Researcher: A tyrosine on a target helix lies against both the strands and the helix of this 63-residue minibinder. The target is the hydrogenase nickel incorporation protein HypA, from Archangiaceae.

Target sequence: MSEAVLAQRVLQTILERGGYWTGSRIRVVRGWVAETDSVCPERLSSHFAAQARGTRAEGARLALNLIHVEARCRACGRTYAPVHSLLRCPVCGSGNGEQLGQTGLSVTSVEVY

Starting binder: PFTIRTKEGENRLEIELDPDAEKEDGEKIKQLKIKAKAKTKKVLKKQLKIASKVVKNFIKEVQ

Predicted starting complex, target first:
């Protein structure tokens, strides 16, 4: 999942929960993102800032924990971090891998002004 | 659970919402926790206005 799509989902989560803090500007967004590829925090924040313009999340800072979900090779048993979300063991080359957790994202808190 | 915070210097407001909290026996309850530190009455009144909106919306959601 690209940084642009991840940012869109974070923003949607915040706006859907907006009834709790109606009328307050958001300063900081906290939570986590888990993906089978590495996520660039600078690109994620840049996409979020652009998409948040004109909303009450405009100017909010993302403080997200970025988790690279690992896989286990069923052929040799080694644990590895997938590249480009591809489950290919870097040791033996087997494509028979098991993802060790689910991808996803969650917004756990917001700080408002 | 979901947390809403404000802070202004040493003044703090934290509201934790958990519409699906579990007791030790597995029974589910609706839980809301509010923690506030305010140095002045003015700040406390501001914090209470924010908390009132949050509580009202939480009650509507769990009905």
């Amino acid at each position: 999942m690209s940084e642009a799509v991840l940012a869109q989902r974070v923003l949607q989560t915040i706006l859907e929960r907006g009834g709790y803090w109606t009328g307050s500007r958001i300063r900081v967004v906290r939570g986590w993102v888990a993906e089978t590829d590495s996520v660039c925090p600078e690109r994620l924040s840049s996409h979020f800032a652009a998409q948040a313009r004109g909303t009450r999340a405009e100017g909010a800072r993302l403080a997200l924990n970025l988790i690279h979900v690992e896989a286990r090779c069923r052929a040799c048993g080694r644990t590895y971090a997938p590249v480009h979300s591809l489950l290919r063991c870097p040791v033996c080359g087997s494509g028979n891998g098991e993802q060790l957790g689910q991808t996803g994202l969650s917004v756990t808190s917001v700080e408002v002004y | 659970p979901f947390t809403i915070r404000t802070k202004e210097g040493e003044n703090r407001l934290e509201i934790e919402l958990d519409p699906d909290a579990e007791k030790e026996d597995g029974e589910k309850i609706k839980q809301l926790k509010i923690k506030a530190k305010a140095k002045t009455k003015k700040v406390l009144k501001k914090q209470l206005k924010i908390a009132s909106k949050v509580v009202k919306n939480f009650i509507k959601e769990v009905q």

Modeller: That is the target's Tyr20. Nearby, the binder's first strand pairs with the target strand running from Val107 to Val112. Every structure and binding outcome here is computed rather than measured. Each step is compared with the incumbent, the best design so far.

Researcher: The binder's Lys7 rests against the target's Glu111. Does Lys7Phe disrupt association?

Modeller: Yes, severely, by the prediction. No reliable pose emerges. Lysine plausibly suits an acidic neighbour in a way that an uncharged ring cannot.

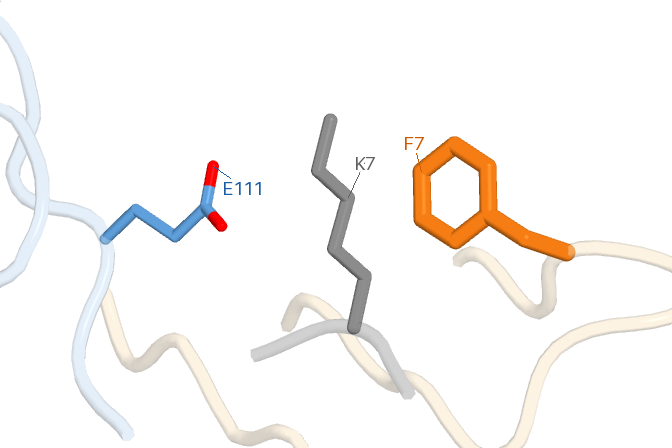
Lys7Phe overlaid on the earlier pose near Glu111, with the old side chain gray, the new one orange and target residues blue. Throughout, dashed lines are the polar contacts of just the one model drawn; only those that persist from model to model count as bonds in the text.

Researcher: The binder's Thr6 contacts the target's Val112. Suppose Thr6Phe were present. Would this be a poorer binder?

Modeller: No, it is predicted to be about as good, so the incumbent stays. The ring also contacts Val112. Elsewhere, the binder's Phe2 and Glu61 gain packing against Tyr20, and its Asn57 hydrogen-bonds to that residue's backbone, without evident benefit.

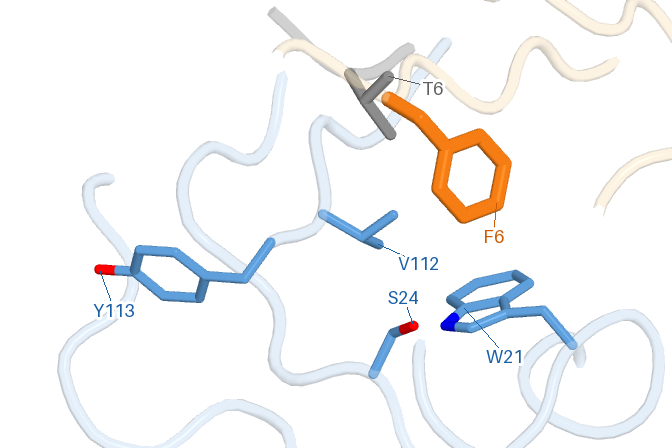
Thr6Phe with the target's Trp21, Ser24, Val112 and Tyr113.

Researcher: The binder's Ile4 nestles among the target's Tyr20, Trp21 and Val110. Would the Ile4Phe variant bind more weakly or more strongly?

Modeller: More weakly, the prediction says, and its placement is uncertain. Both residues are hydrophobic, so I suspect shape: a branched isoleucine may fit where a longer, rigid ring does not.

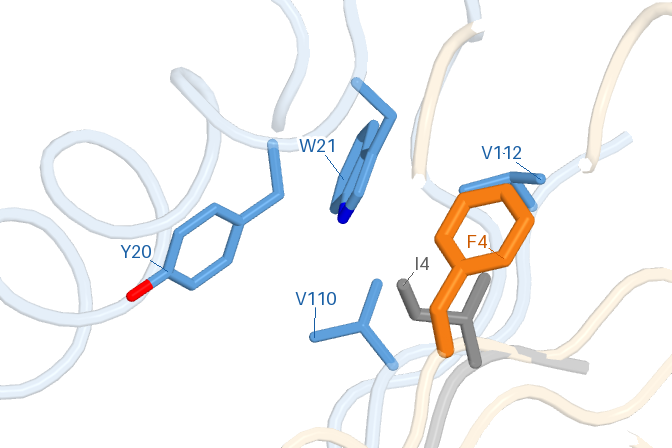
Ile4Phe with the target's Tyr20, Trp21, Val110 and Val112.

Researcher: The binder's Arg5 makes backbone hydrogen bonds with the target's Val110 and Val112. It also hydrogen-bonds to Ser109, touches Glu111 and lies near the like-charged Arg30. Does Arg5Lys strengthen, weaken or preserve binding?

Modeller: Preserves it, by this estimate, and is not adopted. Lysine keeps the backbone bonds and the Glu111 contact, but loses both the Ser109 bond and the close approach to Arg30. Those losses may offset each other, or neither may matter much.

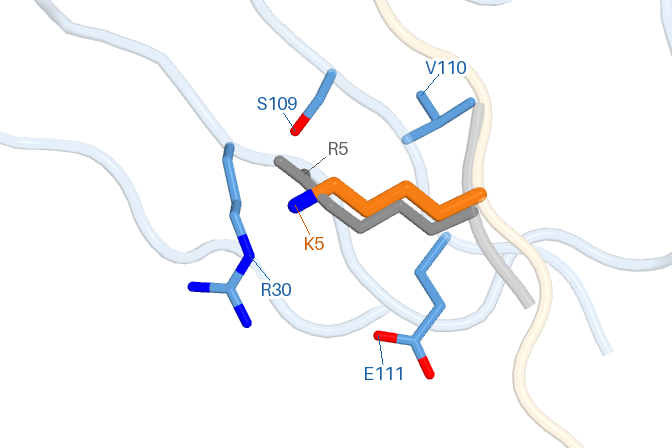
Arg5Lys with the target's Arg30, Ser109, Val110 and Glu111.

Researcher: On the binder's helix, Phe58 leans against the target's Tyr20. How does Phe58Asn alter recognition?

Modeller: Predicted recognition worsens sharply, with no dependable pose. A small polar amide is probably a poor substitute for a ring beside the tyrosine, and the binder's own core may suffer too.

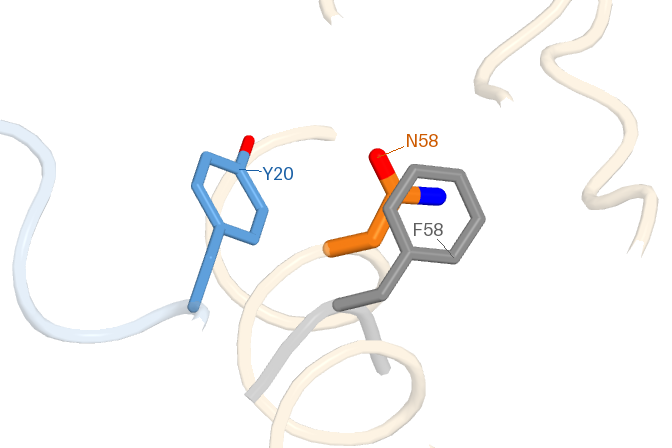
Phe58Asn with the target's Tyr20.

Researcher: Leu17, on the binder's second strand, also touches Tyr20. Does Leu17Phe disrupt association?

Modeller: Yes, association is predicted to weaken. Phenylalanine still reaches Tyr20, so the contacts alone don't explain it. Perhaps the extra bulk sits awkwardly among the binder side chains around that ring.

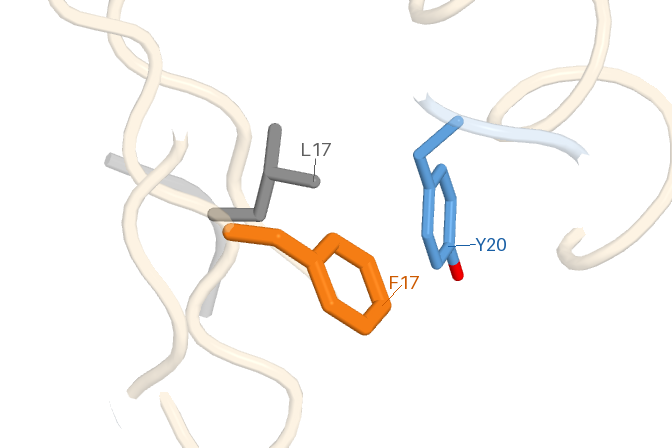
Leu17Phe with the target's Tyr20.

Researcher: Back to the binder's Thr6, against the target's Val112. With Thr6Pro, would we have a poorer binder?

Modeller: Yes, a far poorer one in the prediction, with no trustworthy pose. Proline lacks a backbone amide hydrogen and restricts the chain's geometry. It likely distorts the strand right beside Arg5, which pairs with the target.

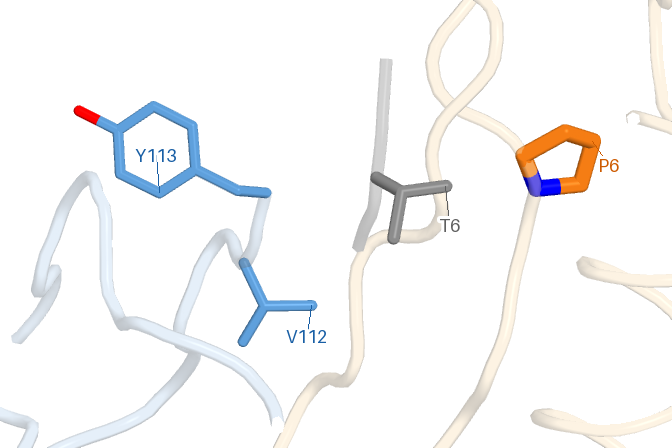
Thr6Pro overlaid on the earlier pose, with the target's Val112 and Tyr113.

Researcher: The binder's Arg5 still pairs with the target strand, near Ser109, Glu111 and Arg30. Would Arg5Tyr bind more weakly or more strongly?

Modeller: Probably neither; the predictions are roughly equal, and arginine stays. Tyrosine keeps the backbone bonds, hydrogen-bonds to Arg30 and lies against it and Ser109, Val110 and Glu111. The binder's Ile4 gains contact with Val112 and its Glu61 with Tyr20, while Lys7 leaves Glu111. With arginine, lysine and tyrosine faring alike, the backbone pairing seems to be what counts here.

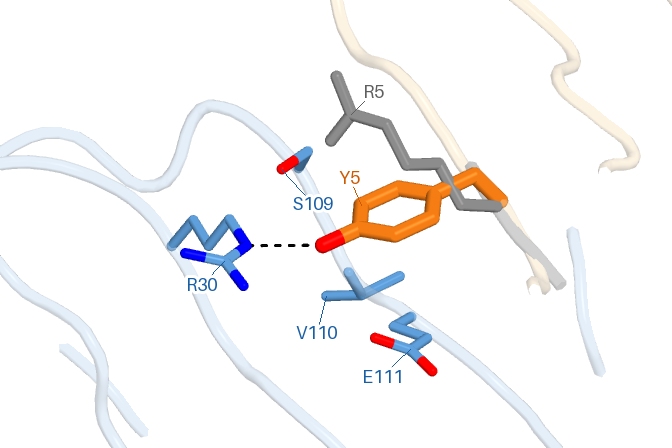
Arg5Tyr with the target's Arg30, Ser109, Val110 and Glu111.

Researcher: Take the binder's Leu17 again, beside the target's Tyr20. What is your best estimate for Leu17Trp?

Modeller: It weakens binding, by this estimate. Tryptophan makes no consistent contact with the target. Both aromatic replacements fall short of leucine, suggesting limited room for a large ring.

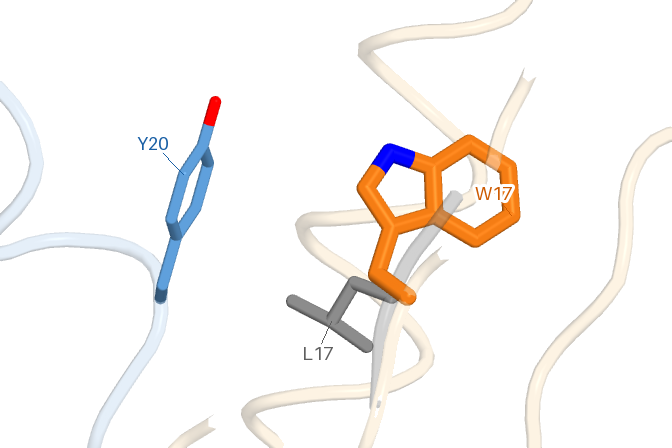
Leu17Trp with the target's Tyr20.

Researcher: The binder's Phe2 sits against the target's Arg17 and Trp21 and the stretch from Val107 to Val110. How does Phe2His alter recognition?

Modeller: Recognition is predicted to worsen greatly, and the binder finds no convincing placement. Histidine is smaller and more polar, so it probably fills this largely hydrophobic space between the target's helix and strand poorly.

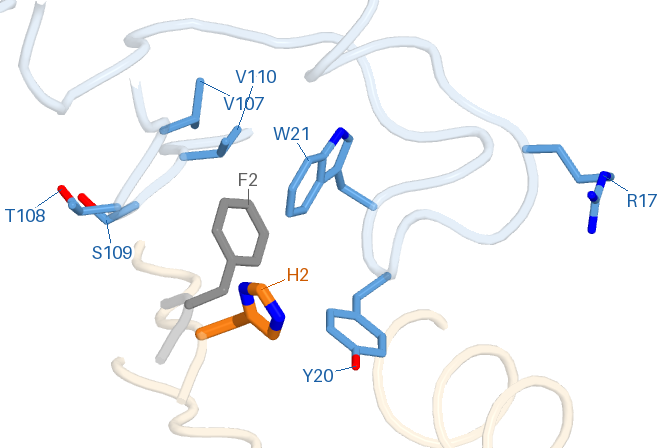
Phe2His with the target's Arg17, Tyr20, Trp21 and Val107 through Val110.

Researcher: Asn57, on the binder's helix, touches the target's Gly19 and Tyr20 and hydrogen-bonds to the Gly19 backbone. Does Asn57Arg disrupt association?

Modeller: No, association is predicted to improve, and this variant becomes the incumbent. Arginine gives up the hydrogen bond but still lies against both residues, and the binder's Glu61 gains packing against Tyr20. The longer side chain may cover this surface better, or steady Glu61 one helical turn away through their opposite charges.

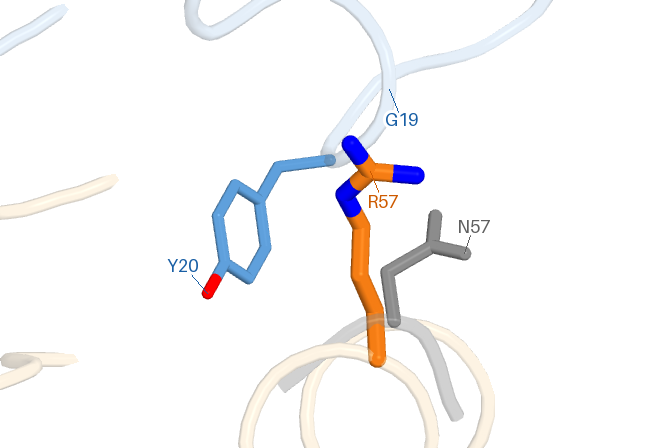
Asn57Arg with the target's Gly19 and Tyr20.

Researcher: In this incumbent, the binder's Thr6 only grazes the target's Val112. Suppose Thr6Phe were added now. Would the binder become poorer?

Modeller: No, it is predicted to become better, so the incumbent now carries Asn57Arg and Thr6Phe. The ring contacts Trp21 as well as Val112, plausibly extending the hydrophobic interface. It did not engage Trp21 in the starting design, where this mutation was neutral. Why Arg57 makes that difference is unclear, but a mutation's value can depend on its background.

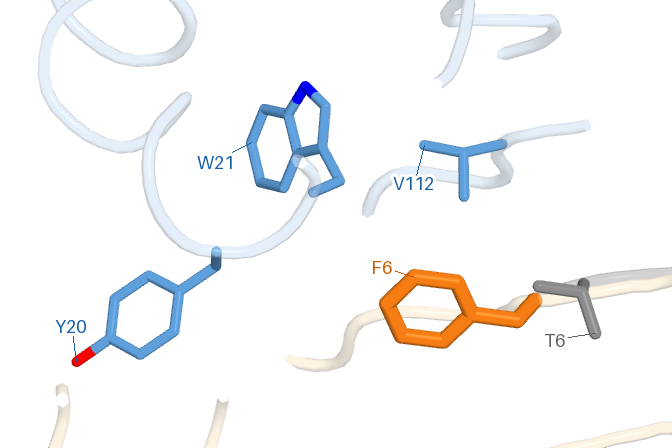
Thr6Phe with the target's Tyr20, Trp21 and Val112.

Researcher: The binder's Lys7 now makes a backbone hydrogen bond with the target's Val112, besides touching Glu111. Would Lys7Phe bind more weakly or more strongly here?

Modeller: Much more weakly, according to the prediction. The ring touches Glu111, but the backbone bond is gone. Phenylalanine fares badly in both backgrounds, consistent with a preference for a flexible, positive side chain beside the glutamate.

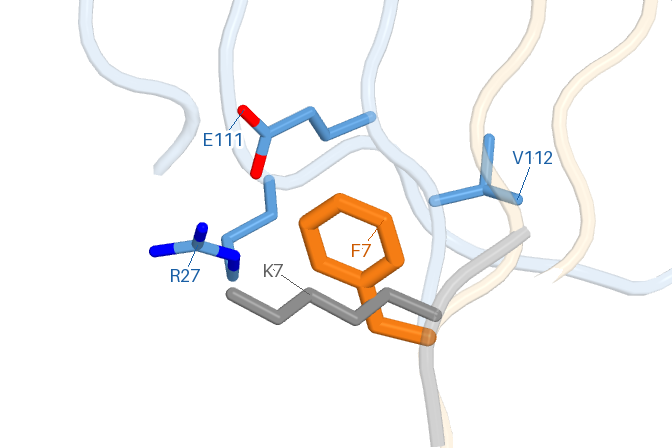
Lys7Phe with the target's Arg27, Glu111 and Val112.

Researcher: The binder's Glu61 hydrogen-bonds to the target's Tyr20 and lies against it. Does Glu61Ala strengthen, weaken or preserve binding?

Modeller: Weakens it greatly, by this estimate. Alanine cannot make the hydrogen bond and hardly reaches Tyr20, and the binder's Arg57 loses contact with Gly19. Its Thr3 gains contact with Ser109 and its Phe58 with Tyr20, but these do not compensate. I infer that the glutamate helps hold the binder's helix against the tyrosine.

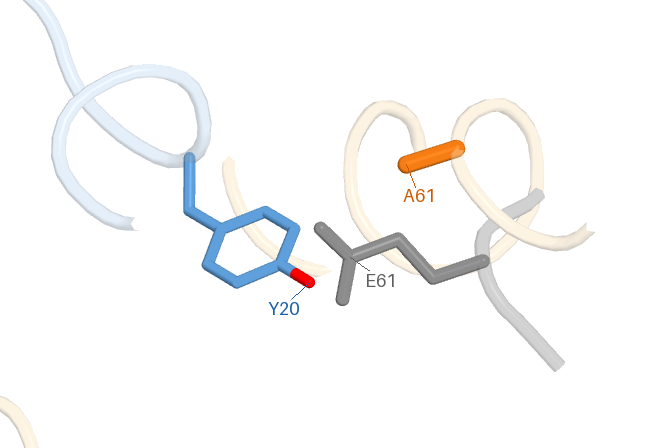
Glu61Ala with the target's Tyr20.

Researcher: Gln47, on the binder's helix, has no persistent contact with the target. How does Gln47Leu alter recognition?

Modeller: Predicted recognition becomes far worse, with no reliable pose. Interface contacts don't account for that. An effect on the binder's own fold is possible, but that is conjecture.

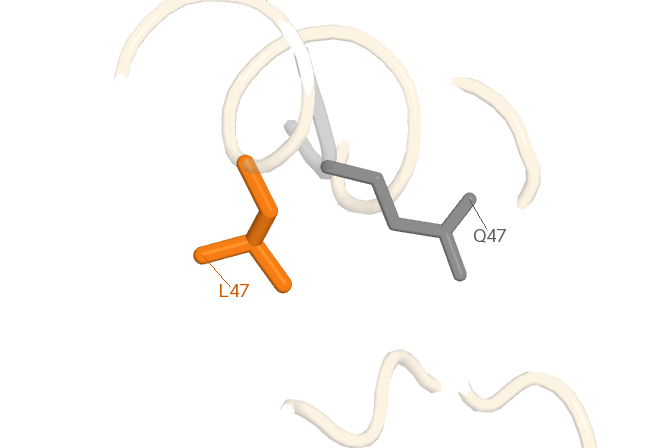
Gln47Leu overlaid on the earlier pose, with no target residue close enough to draw.

Researcher: The binder's Ile50 also lacks a stable contact with the target. Does Ile50Lys disrupt association?

Modeller: Yes, the predicted disruption is large. Lysine makes no lasting target contact either, so the cause is probably indirect. A charge replacing a hydrophobic side chain could disturb how the helix sits on the rest of the binder.

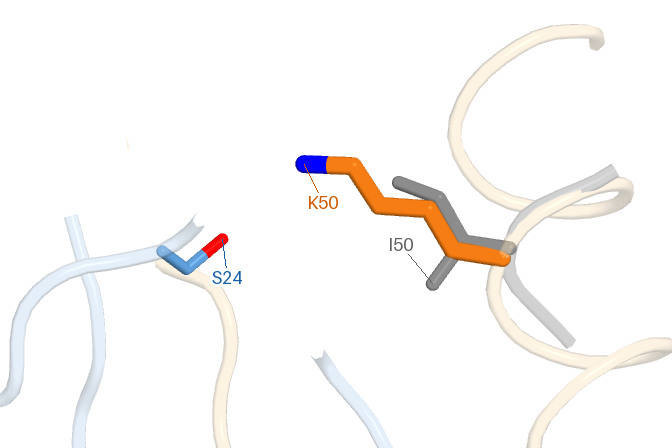
Ile50Lys with the target's Ser24.

Researcher: Which design comes out best overall?

Modeller: The one carrying Asn57Arg and Thr6Phe. It is predicted to bind far better than the starting design, and its interface is modelled with confidence.

Final binder: PFTIRFKEGENRLEIELDPDAEKEDGEKIKQLKIKAKAKTKKVLKKQLKIASKVVKRFIKEVQ

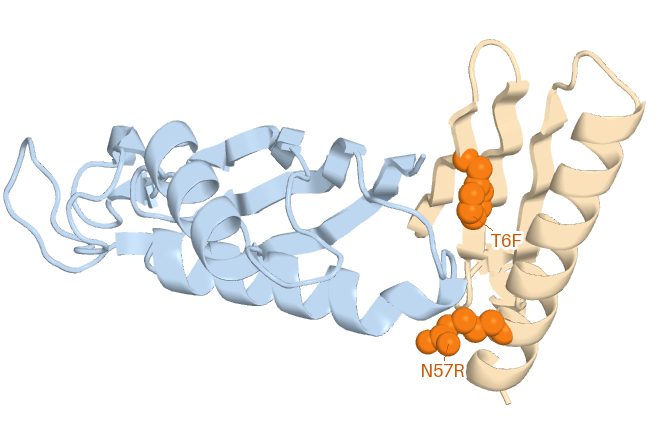
The final complex, with the target pale blue, the binder pale orange and the Thr6Phe and Asn57Arg side chains as orange spheres.

Researcher: What does this target want from a binder?

Modeller: The predictions favor an unbroken strand whose backbone pairs with the target's Thr108, Val110 and Val112 through binder positions 3, 5 and 7. Position 5 accepts arginine, lysine or tyrosine, while position 7 prefers lysine to phenylalanine beside Glu111. Toward the target's Trp21, they favor hydrophobic side chains of the right size: Phe2, Ile4 and, in the presence of Arg57, Phe6.

Around the target's Tyr20, they favor the binder's Leu17, Arg57 and hydrogen-bonding Glu61, with Val54 also in contact though never varied. Phe58 is worth keeping, even though it does not consistently touch the target in the final model.

They disfavor proline at 6, polar replacements at 2 or 58, bulkier rings at 4 or 17, and shortening Glu61 to alanine. They also favor retaining Gln47 and Ile50, where the mutations tried are costly despite the lack of stable target contacts.